Designing a minibinder against invasion protein IalB

A glutamate set among aromatic and aliphatic side chains was the most distinctive residue of this site on IalB, an invasion protein from Paracoccaceae. It lay on a face built of strands and bordered by loops. All structures and effects on binding described here were predicted by computation, not measured.

Target sequence: MKAEAKREGAKRIGARLAAAALALAAAAAAPAQATAQQSTNRVEAFRDWSVFTADAGGPVCWIVTQPQSSVATRSGKPVQVQRGDIYLTVAVRPRQGVNSEIAMVAGYPFRDGSTVKAEVGSRSFELFTEGENAWTYPNDDGEIINAMKAGAAIVMTGVSSRGTTTIDRFSLLGFTDALTSAQTRCK

Starting binder, 65 residues: DEEEMARLLAGFRSFREFFAALREELEAHPGDPEVEARVRARRRGFLRFMFLADPDSDSDSRYDA

Structure prediction before any mutation:
């Protein structure tokens, strides 16, 4: 039993040392890749999610995905519309008390006072809107994060100031790993 | 631009507070074209900072959704 515990401890220590060695190897390669990418802050990807870091008066980390599919309707009929960029993000700034700031960038101005319906499996949540952004209510963050960790996709339904309904589907493949990486990097 | 945007973001506790400040500036100066242009440029710069979005993208009010 003690010998197995030591071997398991050594495996975990060795895995952490191997992860540290991979991080050192990545750090050695990262400066050249960072300059080649015009100082981009993108440091990792996990399936459909990208991890970003920056220094903005302290470490700031965020994870980002774009929709797998987007459709729009008006008066119940499909329409083709021109939209700005569409993102789903989670930001962390632990040293400034931001543990998970979930945002949708819709690429259009929302109808004033409207909410976005977020669906993950059988769970449903509301996000409030401000201009072209939707935000989770702070009391929902824990439940929404847990649902996203357990789900394969999140579907966001919103309505524009012009009365267009949009339905955007975001992959959650890689979400848990991306969020964990962001939380670790900005600890 | 990335360094400038990081310095601007350092003055805010969160991304939401940054966007809220842009909205408050517009609301304080309704119909002012110089304020609108400044706010639009800041929003575009921040989206580029976050996502490397095309600086010439149609992120302005020309969207028809």
């Amino acid at each position: 039993m003690k010998a197995e515990a030591k071997r398991e401890g050594a495996k975990r220590i060795g895995a952490r040392l191997a992860a540290a060695a991979l991080a050192l190897a990545a750090a050695a390669a990262a400066p050249a890749q960072a300059t080649a990418q015009q100082s981009t802050n993108r440091v990792e990807a996990f399936r459909d999610w990208s991890v970003f870091t920056a220094d903005a008066g302290g470490p700031v980390c965020w994870i980002v995905t774009q929709p797998q599919s987007s459709v729009a309707t008006r008066s119940g009929k499909p329409v083709q519309v021109q939209r700005g960029d569409i993102y789903l993000t989670v930001a962390v700034r632990p040293r400034q008390g931001v543990n998970s700031e979930i945002a949708m960038v819709a690429g259009y101005p929302f109808r004033d006072g409207s909410t976005v319906k977020a669906e993950v499996g059988s769970r449903s949540f509301e996000l409030f809107t401000e201009g072209e952004n939707a935000w989770t209510y702070p009391n929902d963050d824990g439940e929404i994060i847990n649902a996203m960790k357990a789900g394969a996709a999140i579907v966001m339904t919103g309505v524009s100031s012009r009365g267009t309904t949009t339905i955007d589907r975001f992959s959650l493949l890689g979400f848990t790993d991306a969020l964990t990486s962001a939380q670790t990097r900005c600890k | 631009d990335e360094e400038e945007m990081a310095r601007l973001l350092a003055g805010f506790r969160s991304f939401r507070e940054f966007f809220a400040a842009l909205r408050e500036e517009l609301e304080a100066h309704p119909g002012d074209p110089e304020v609108e242009a400044r706010v639009r440029a800041r929003r575009r710069g921040f989206l580029r900072f976050m996502f490397l979005a095309d600086p010439d993208s149609d992120s302005d009010s020309r969207y028809d959704a």

Each round mutated the parent, meaning the best binder so far, and was judged against it.

1. Ala10 was changed to Leu and Phe15 to Ala. Ala10, in the binder's first helix, had touched target Ala56. Phe15, in the second, had packed against target Val60, Trp62 and Ala91, with its backbone hydrogen-bonded to target Glu101. The pair was predicted to destabilize the complex severely, and no reliable binding mode emerged. Removing the ring probably emptied a hydrophobic patch, although the bulkier Leu10 may have contributed.

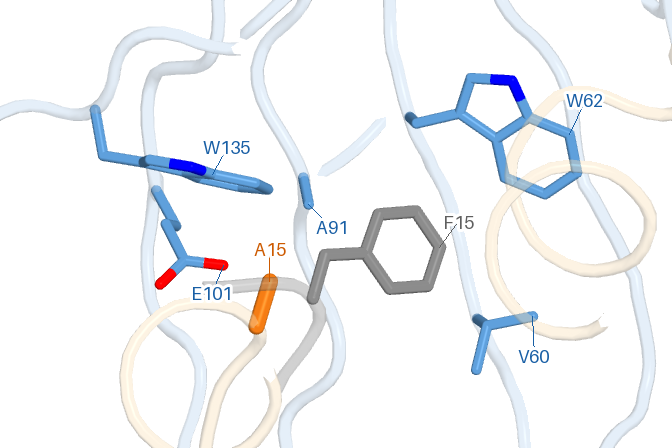
Phe15 to Ala near target Val60, Trp62, Ala91 and Glu101, with the old side chain gray, the new one orange and target residues blue. Only one of the repeated predictions is pictured each time, with dashes for its possible hydrogen bonds; the description keeps to bonds found in a majority of the models.

2. Leu9, which lay in the first helix against target Ala56, was mutated to Arg. This was predicted to destabilize the complex greatly, leaving the binder without a dependable placement. A charged group likely suited the small nonpolar contact poorly, and the nearby target Arg93 may have repelled it.

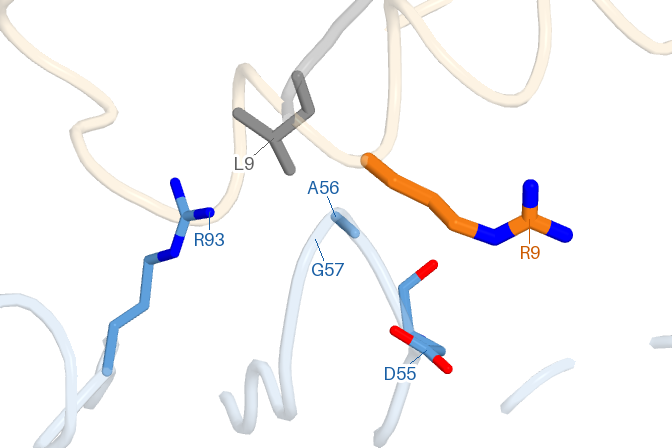
Leu9 to Arg near target Asp55, Ala56 and Arg93.

3. The mutation was Phe51 to Arg, in the loop after the third helix, where the ring had packed on target Val64, Tyr87 and Thr89. It was predicted to stabilize the complex, and the variant became the parent. The binder shifted: Arg51 lay against target Phe52, and binder Leu52 took over the contacts with Val64 and Tyr87. Binder Phe15 traded target Trp62 for Trp135, while binder Arg16 gave up its salt bridge to target Glu130 and packed on Glu101. The gain may have come from this rearrangement, which kept a hydrophobic residue on the patch the ring had left.

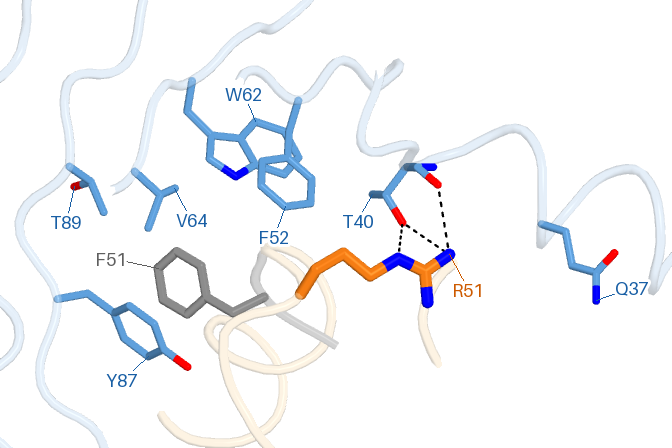
Phe51 to Arg near target Phe52, Val64, Tyr87 and Thr89.

4. Arg16 was changed to Tyr. From the second helix, the arginine had packed on target Phe128, Trp135 and Pro138, formed salt bridges with Glu101 and Asp141, and hydrogen-bonded to Glu101 through its backbone. The prediction was a sharply destabilized complex, with no trustworthy pose. This parent's arrangement probably relied on the two salt bridges, which a neutral ring could not supply.

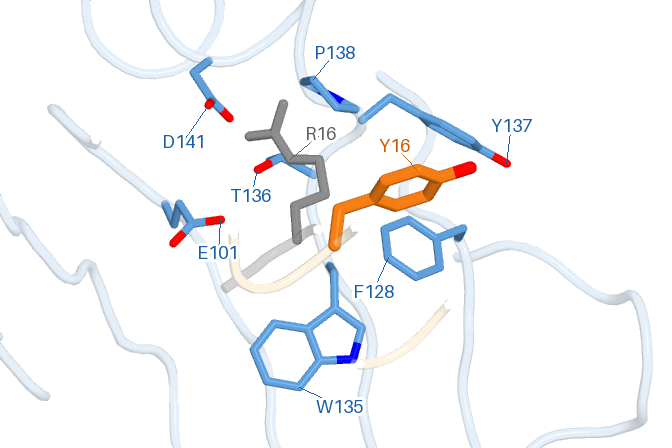
Arg16 to Tyr near target Glu101, Phe128, Trp135 and Asp141.

5. Ser14 to Glu was paired with Arg43 to Gln. Ser14, in the loop before the second helix, had hydrogen-bonded to target Glu101, and Arg43, in the third helix, had formed a salt bridge with target Glu130. Together they were predicted to destabilize the complex strongly, and the binder could not be placed reliably. One mutation put an acid beside an acid and the other removed a favorable charge, so either could have been responsible.

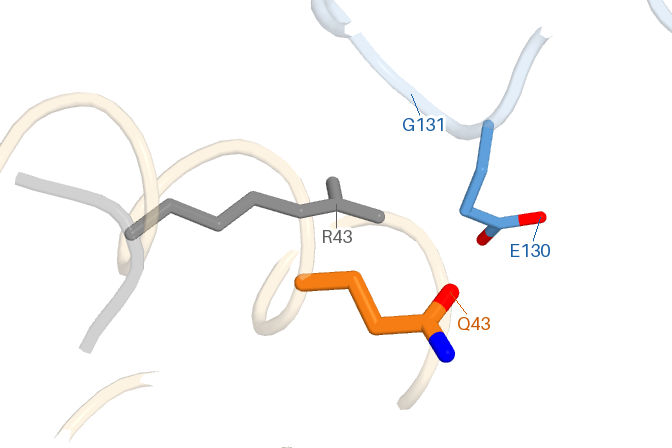
Arg43 to Gln near target Glu130 and Gly131.

6. Ala6 became Phe and Leu52 became Val. Ala6, in the first helix, had touched target Ala56; the loop residue Leu52 had packed on target Val64 and Tyr87, with a backbone hydrogen bond to the latter. A large destabilization was predicted. Yet Val52 kept those contacts, and Phe6 reached target Ala54 as well as Ala56. Binder Ala65 lost its backbone hydrogen bond to target Gln82, but the contacts did not readily explain so large a decline.

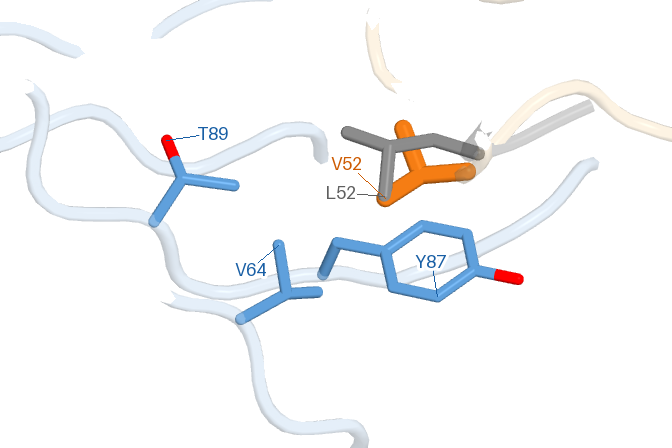
Leu52 to Val near target Val64, Tyr87 and Thr89.

7. This round combined Arg13 to Tyr with Leu52 to Gln. The loop residue Arg13 had hydrogen-bonded to target Arg93 and Gln96, while Leu52 had covered target Val64 and Tyr87. The mutations were predicted to destabilize the complex considerably. In a shifted pose, Tyr13 kept both bonds and added a contact with target Val98, but Gln52 left its patch for target Asn41. Binder Arg51 moved from target Phe52 to Asp85 and Tyr87. Losing the leucine's hydrophobic packing was the likelier cause, though it was not tested alone.

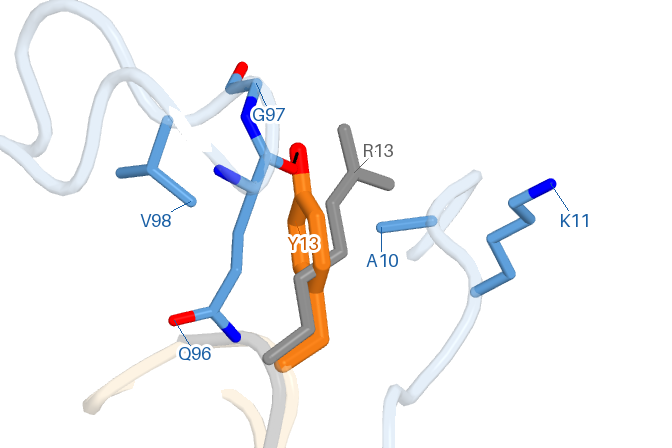
Arg13 to Tyr near target Gln96, Gly97 and Val98.

8. Arg16, which bridged target Glu101 and Asp141 while lying on Phe128 and Trp135, was mutated to Met. The complex was predicted to be much less stable, and no convincing pose was found. Methionine is long and flexible but uncharged, which again suggested that this parent depended on the salt bridges.

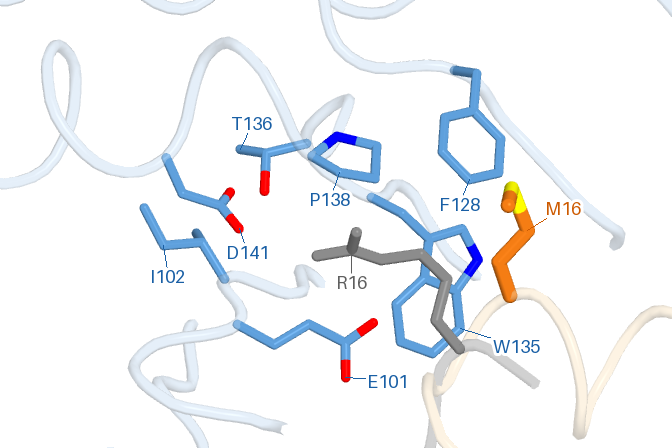
Arg16 to Met near target Glu101, Phe128, Trp135 and Asp141.

9. Glu3, a first-helix residue with no lasting target contact, was changed to Gln. Predicted stability was essentially unchanged, and the parent was kept. Gln3 also made no lasting contact, so the charge here probably mattered little. Binder Arg16 lost its packing on target Phe128 without evident cost.

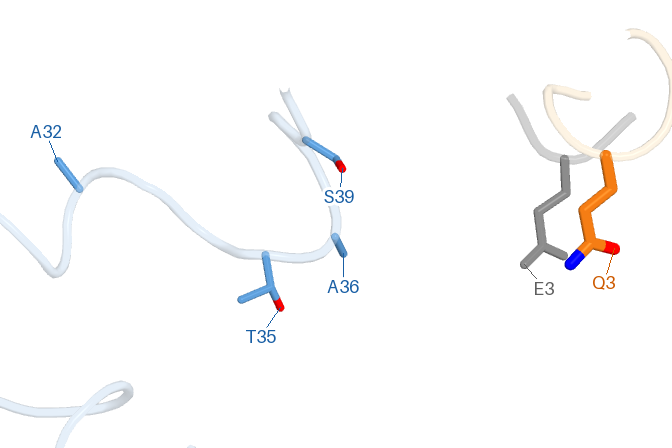
Glu3 to Gln near target Thr35, Ala36 and Ser39.

10. Phe15 to Met came with Tyr63 to Arg. Phe15 had packed on target Val60, Ala91 and Trp135, and Tyr63, in the binder's tail, on target Arg83 and Gly84. The pair was predicted to destabilize the complex heavily. Met15 kept Ala91 and Trp135 but lost Val60. Arg63 gained a salt bridge with target Glu132 and a hydrogen bond to the Gly107 backbone, while binder Ala65 lost its backbone bond to target Gln82. The new polar contacts apparently could not make up for the loss of two flat rings.

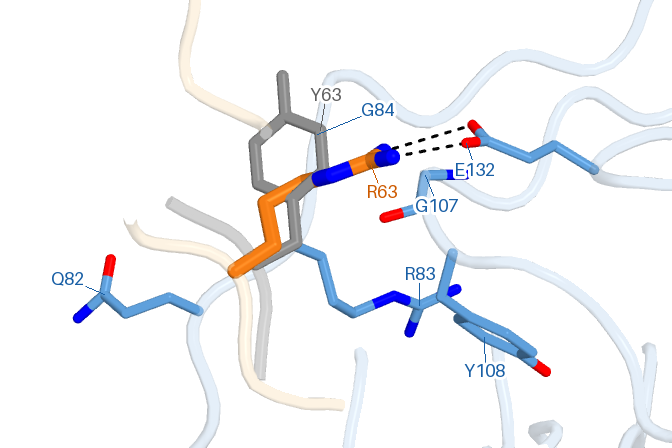
Tyr63 to Arg near target Arg83, Gly84, Gly107 and Glu132.

11. The mutations were Glu3 to Arg, Phe12 to Leu, Ser14 to Asn and Asp54 to Asn. Glu3 and Asp54 had made no persistent contacts; the Phe12 backbone had hydrogen-bonded to target Arg93, and Ser14 to target Glu101. The set was predicted to destabilize the complex profoundly, and the binding mode became uncertain. Disturbing the loop that held both bonds was a plausible cause, but the four effects could not be separated.

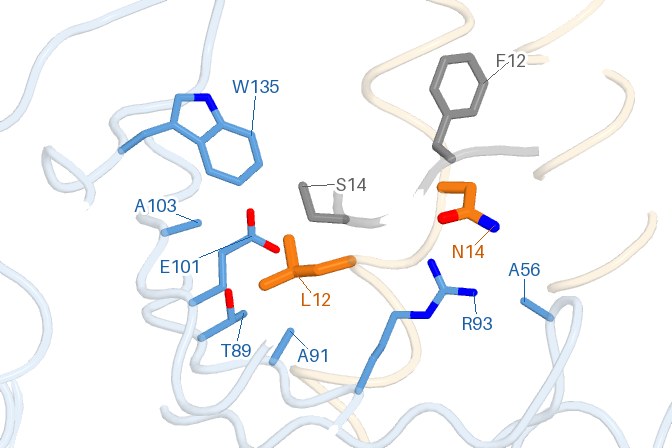
Phe12 to Leu and Ser14 to Asn near target Ala91, Arg93 and Glu101.

12. Ala6 to Met, Ala10 to Asp, Leu52 to Lys and Ala65 to Tyr were made together. Ala6 had touched target Ala56, Ala10 had grazed it, and Leu52 had covered target Val64 and Tyr87. The terminal Ala65 had nestled against target Val81, Arg83 and Tyr108, with backbone bonds to Gln82, Ser160 and Thr164. The combination was predicted to destabilize the complex. As the pose shifted, Met6 met target Ala54 and Asp10 met Ala56, but Lys52 and Tyr65 only brushed the target. Lysine probably suited the hydrophobic patch badly, and tyrosine may have been too large for the terminal niche.

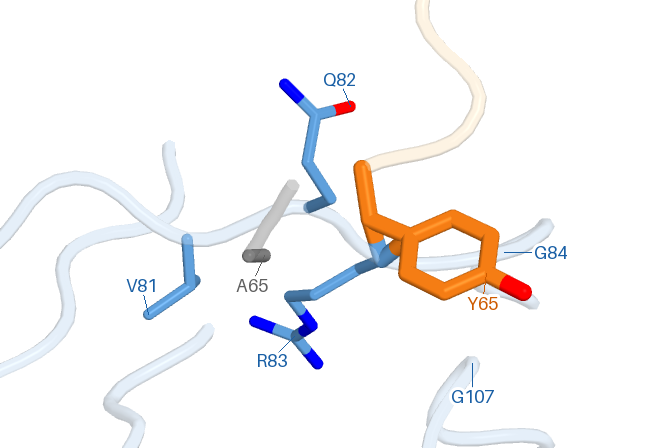
Ala65 to Tyr near target Val81, Gln82 and Arg83.

13. Phe15, which rested on target Val60, Ala91 and Trp135, was changed to Lys. This was predicted to destabilize the complex drastically, with no credible pose remaining. Although target Glu101 was close, a positive charge seemed no substitute for the ring's nonpolar surface. Here the loss could be assigned to position 15 alone.

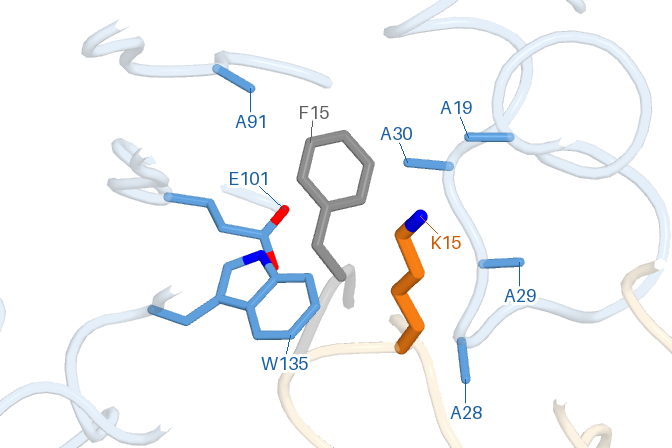
Phe15 to Lys near target Ala91, Glu101 and Trp135.

14. Glu3 became Met, Ser14 Pro, Arg23 Tyr and Asp64 Thr. Glu3 had lacked a regular partner, Ser14 had bonded to target Glu101, Arg23 in the second helix had packed on target Glu130, and Asp64 in the tail had bonded to the target Gln82 backbone. The complex was predicted to lose much of its stability, and no pose could be trusted. Proline has neither a hydroxyl nor a backbone NH to offer Glu101, making it a suspect, though not an isolated one.

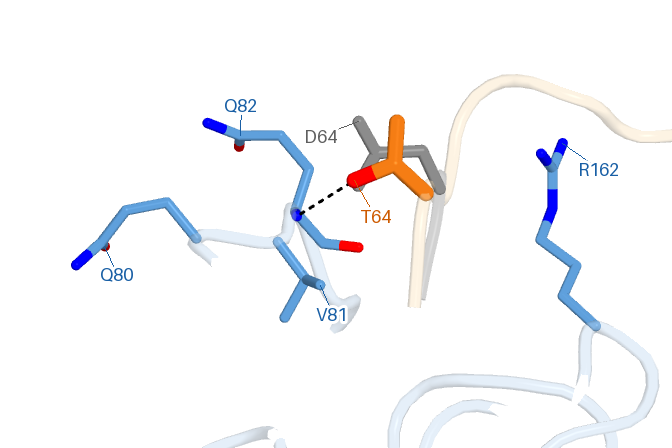
Asp64 to Thr near target Val81, Gln82 and Arg162.

15. Glu2 to Asp was joined by Met50 to Leu. Glu2, in the first helix, had no stable contact; Met50, in the third, had packed on target Trp62 and hydrogen-bonded to it through the backbone. These mutations were predicted to stabilize the complex, and both passed into the new parent. Leu50 kept both interactions, and Asp2 grazed target Ser39. The pose shifted, returning binder Leu9 to target Ala56 and binder Phe15 to target Trp62, away from Trp135. Binder Arg16 exchanged its salt bridge with target Glu101 for one with Glu130. Branched leucine may have fitted the tryptophan better, but neither mutation was tested alone.

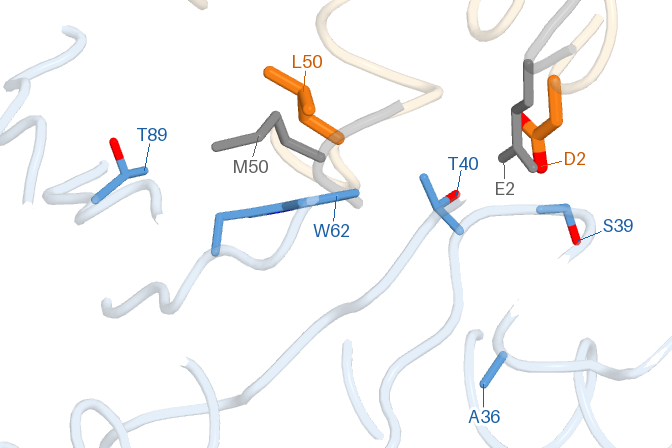
Met50 to Leu and Glu2 to Asp near target Ser39, Trp62 and Thr89.

16. The mutations were Leu9 to Phe, Arg16 to Tyr, Arg23 to His and Pro55 to Glu. Leu9 had packed on target Ala56 and Arg93, and Arg16 on target Phe128 and Trp135. Both arginines had formed salt bridges with target Glu130, while the loop residue Pro55 had no enduring contact. The set was predicted to stabilize the complex, and all four were kept. In a shifted pose, Phe9, Tyr16 and His23 retained their predecessors' packing, though both salt bridges disappeared and Glu55 found no partner. Tyr16 preserved the backbone bond to target Glu101, and binder Phe15 now reached both target Trp62 and Trp135. Tyr16 had been predicted to destabilize the complex in round 4; here it may have been tolerated because the pose no longer relied on a salt bridge to Glu101, or because the accompanying mutations compensated.

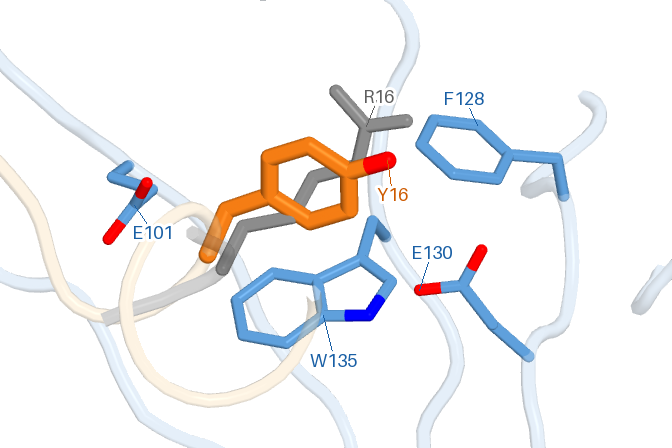
Arg16 to Tyr near target Glu101, Phe128, Glu130 and Trp135.

The round 16 design was the best overall. It carried the mutations from rounds 3, 15 and 16, and was predicted to form a far more stable complex than the starting binder, with a confidently modelled interface.

Final binder: DDEEMARLFAGFRSFYEFFAALHEELEAHPGDPEVEARVRARRRGFLRFLRLADEDSDSDSRYDA

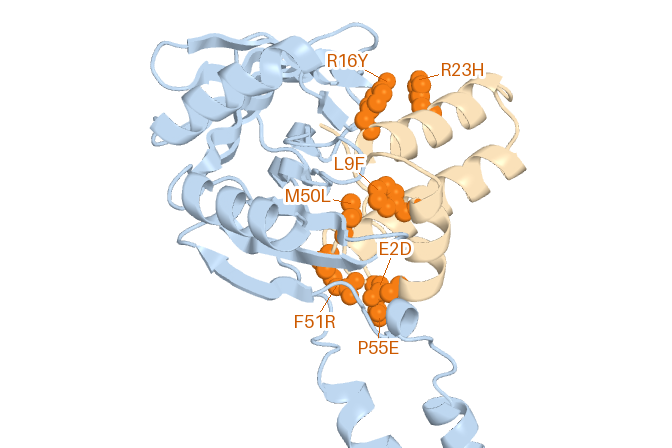
The whole final complex, with the target pale blue, the binder pale orange and side chains that differ from the start as orange spheres.

The predictions favored a hydrophobic center flanked by hydrogen bonds, many of them from the backbone. At that center, binder Phe15 covered target Val60, Trp62, Ala91 and Trp135, while binder Ser14 and the backbones of positions 15 and 16 engaged target Glu101. Position 16 needed to lie on target Phe128 and Trp135, as Arg where the pose relied on salt bridges or as Tyr in the later setting. Elsewhere on the binder, the predictions favored Leu or Phe at 9 against target Ala56, Leu at 50 against Trp62, Arg over Phe at 51, Leu at 52 against Val64 and Tyr87, and Arg at 43 near Glu130 and Glu132. The tail did best as Tyr63, Asp64 and a small Ala65, paired with the target Gln82 backbone.

The clearest things to avoid were a positive charge at binder position 9 or 15 and removing the charge of Arg16 while it bridged target Glu101 and Asp141. Every variant that replaced binder Ser14 or Leu52, or altered the tail, was also predicted to destabilize the complex, although each carried other mutations too.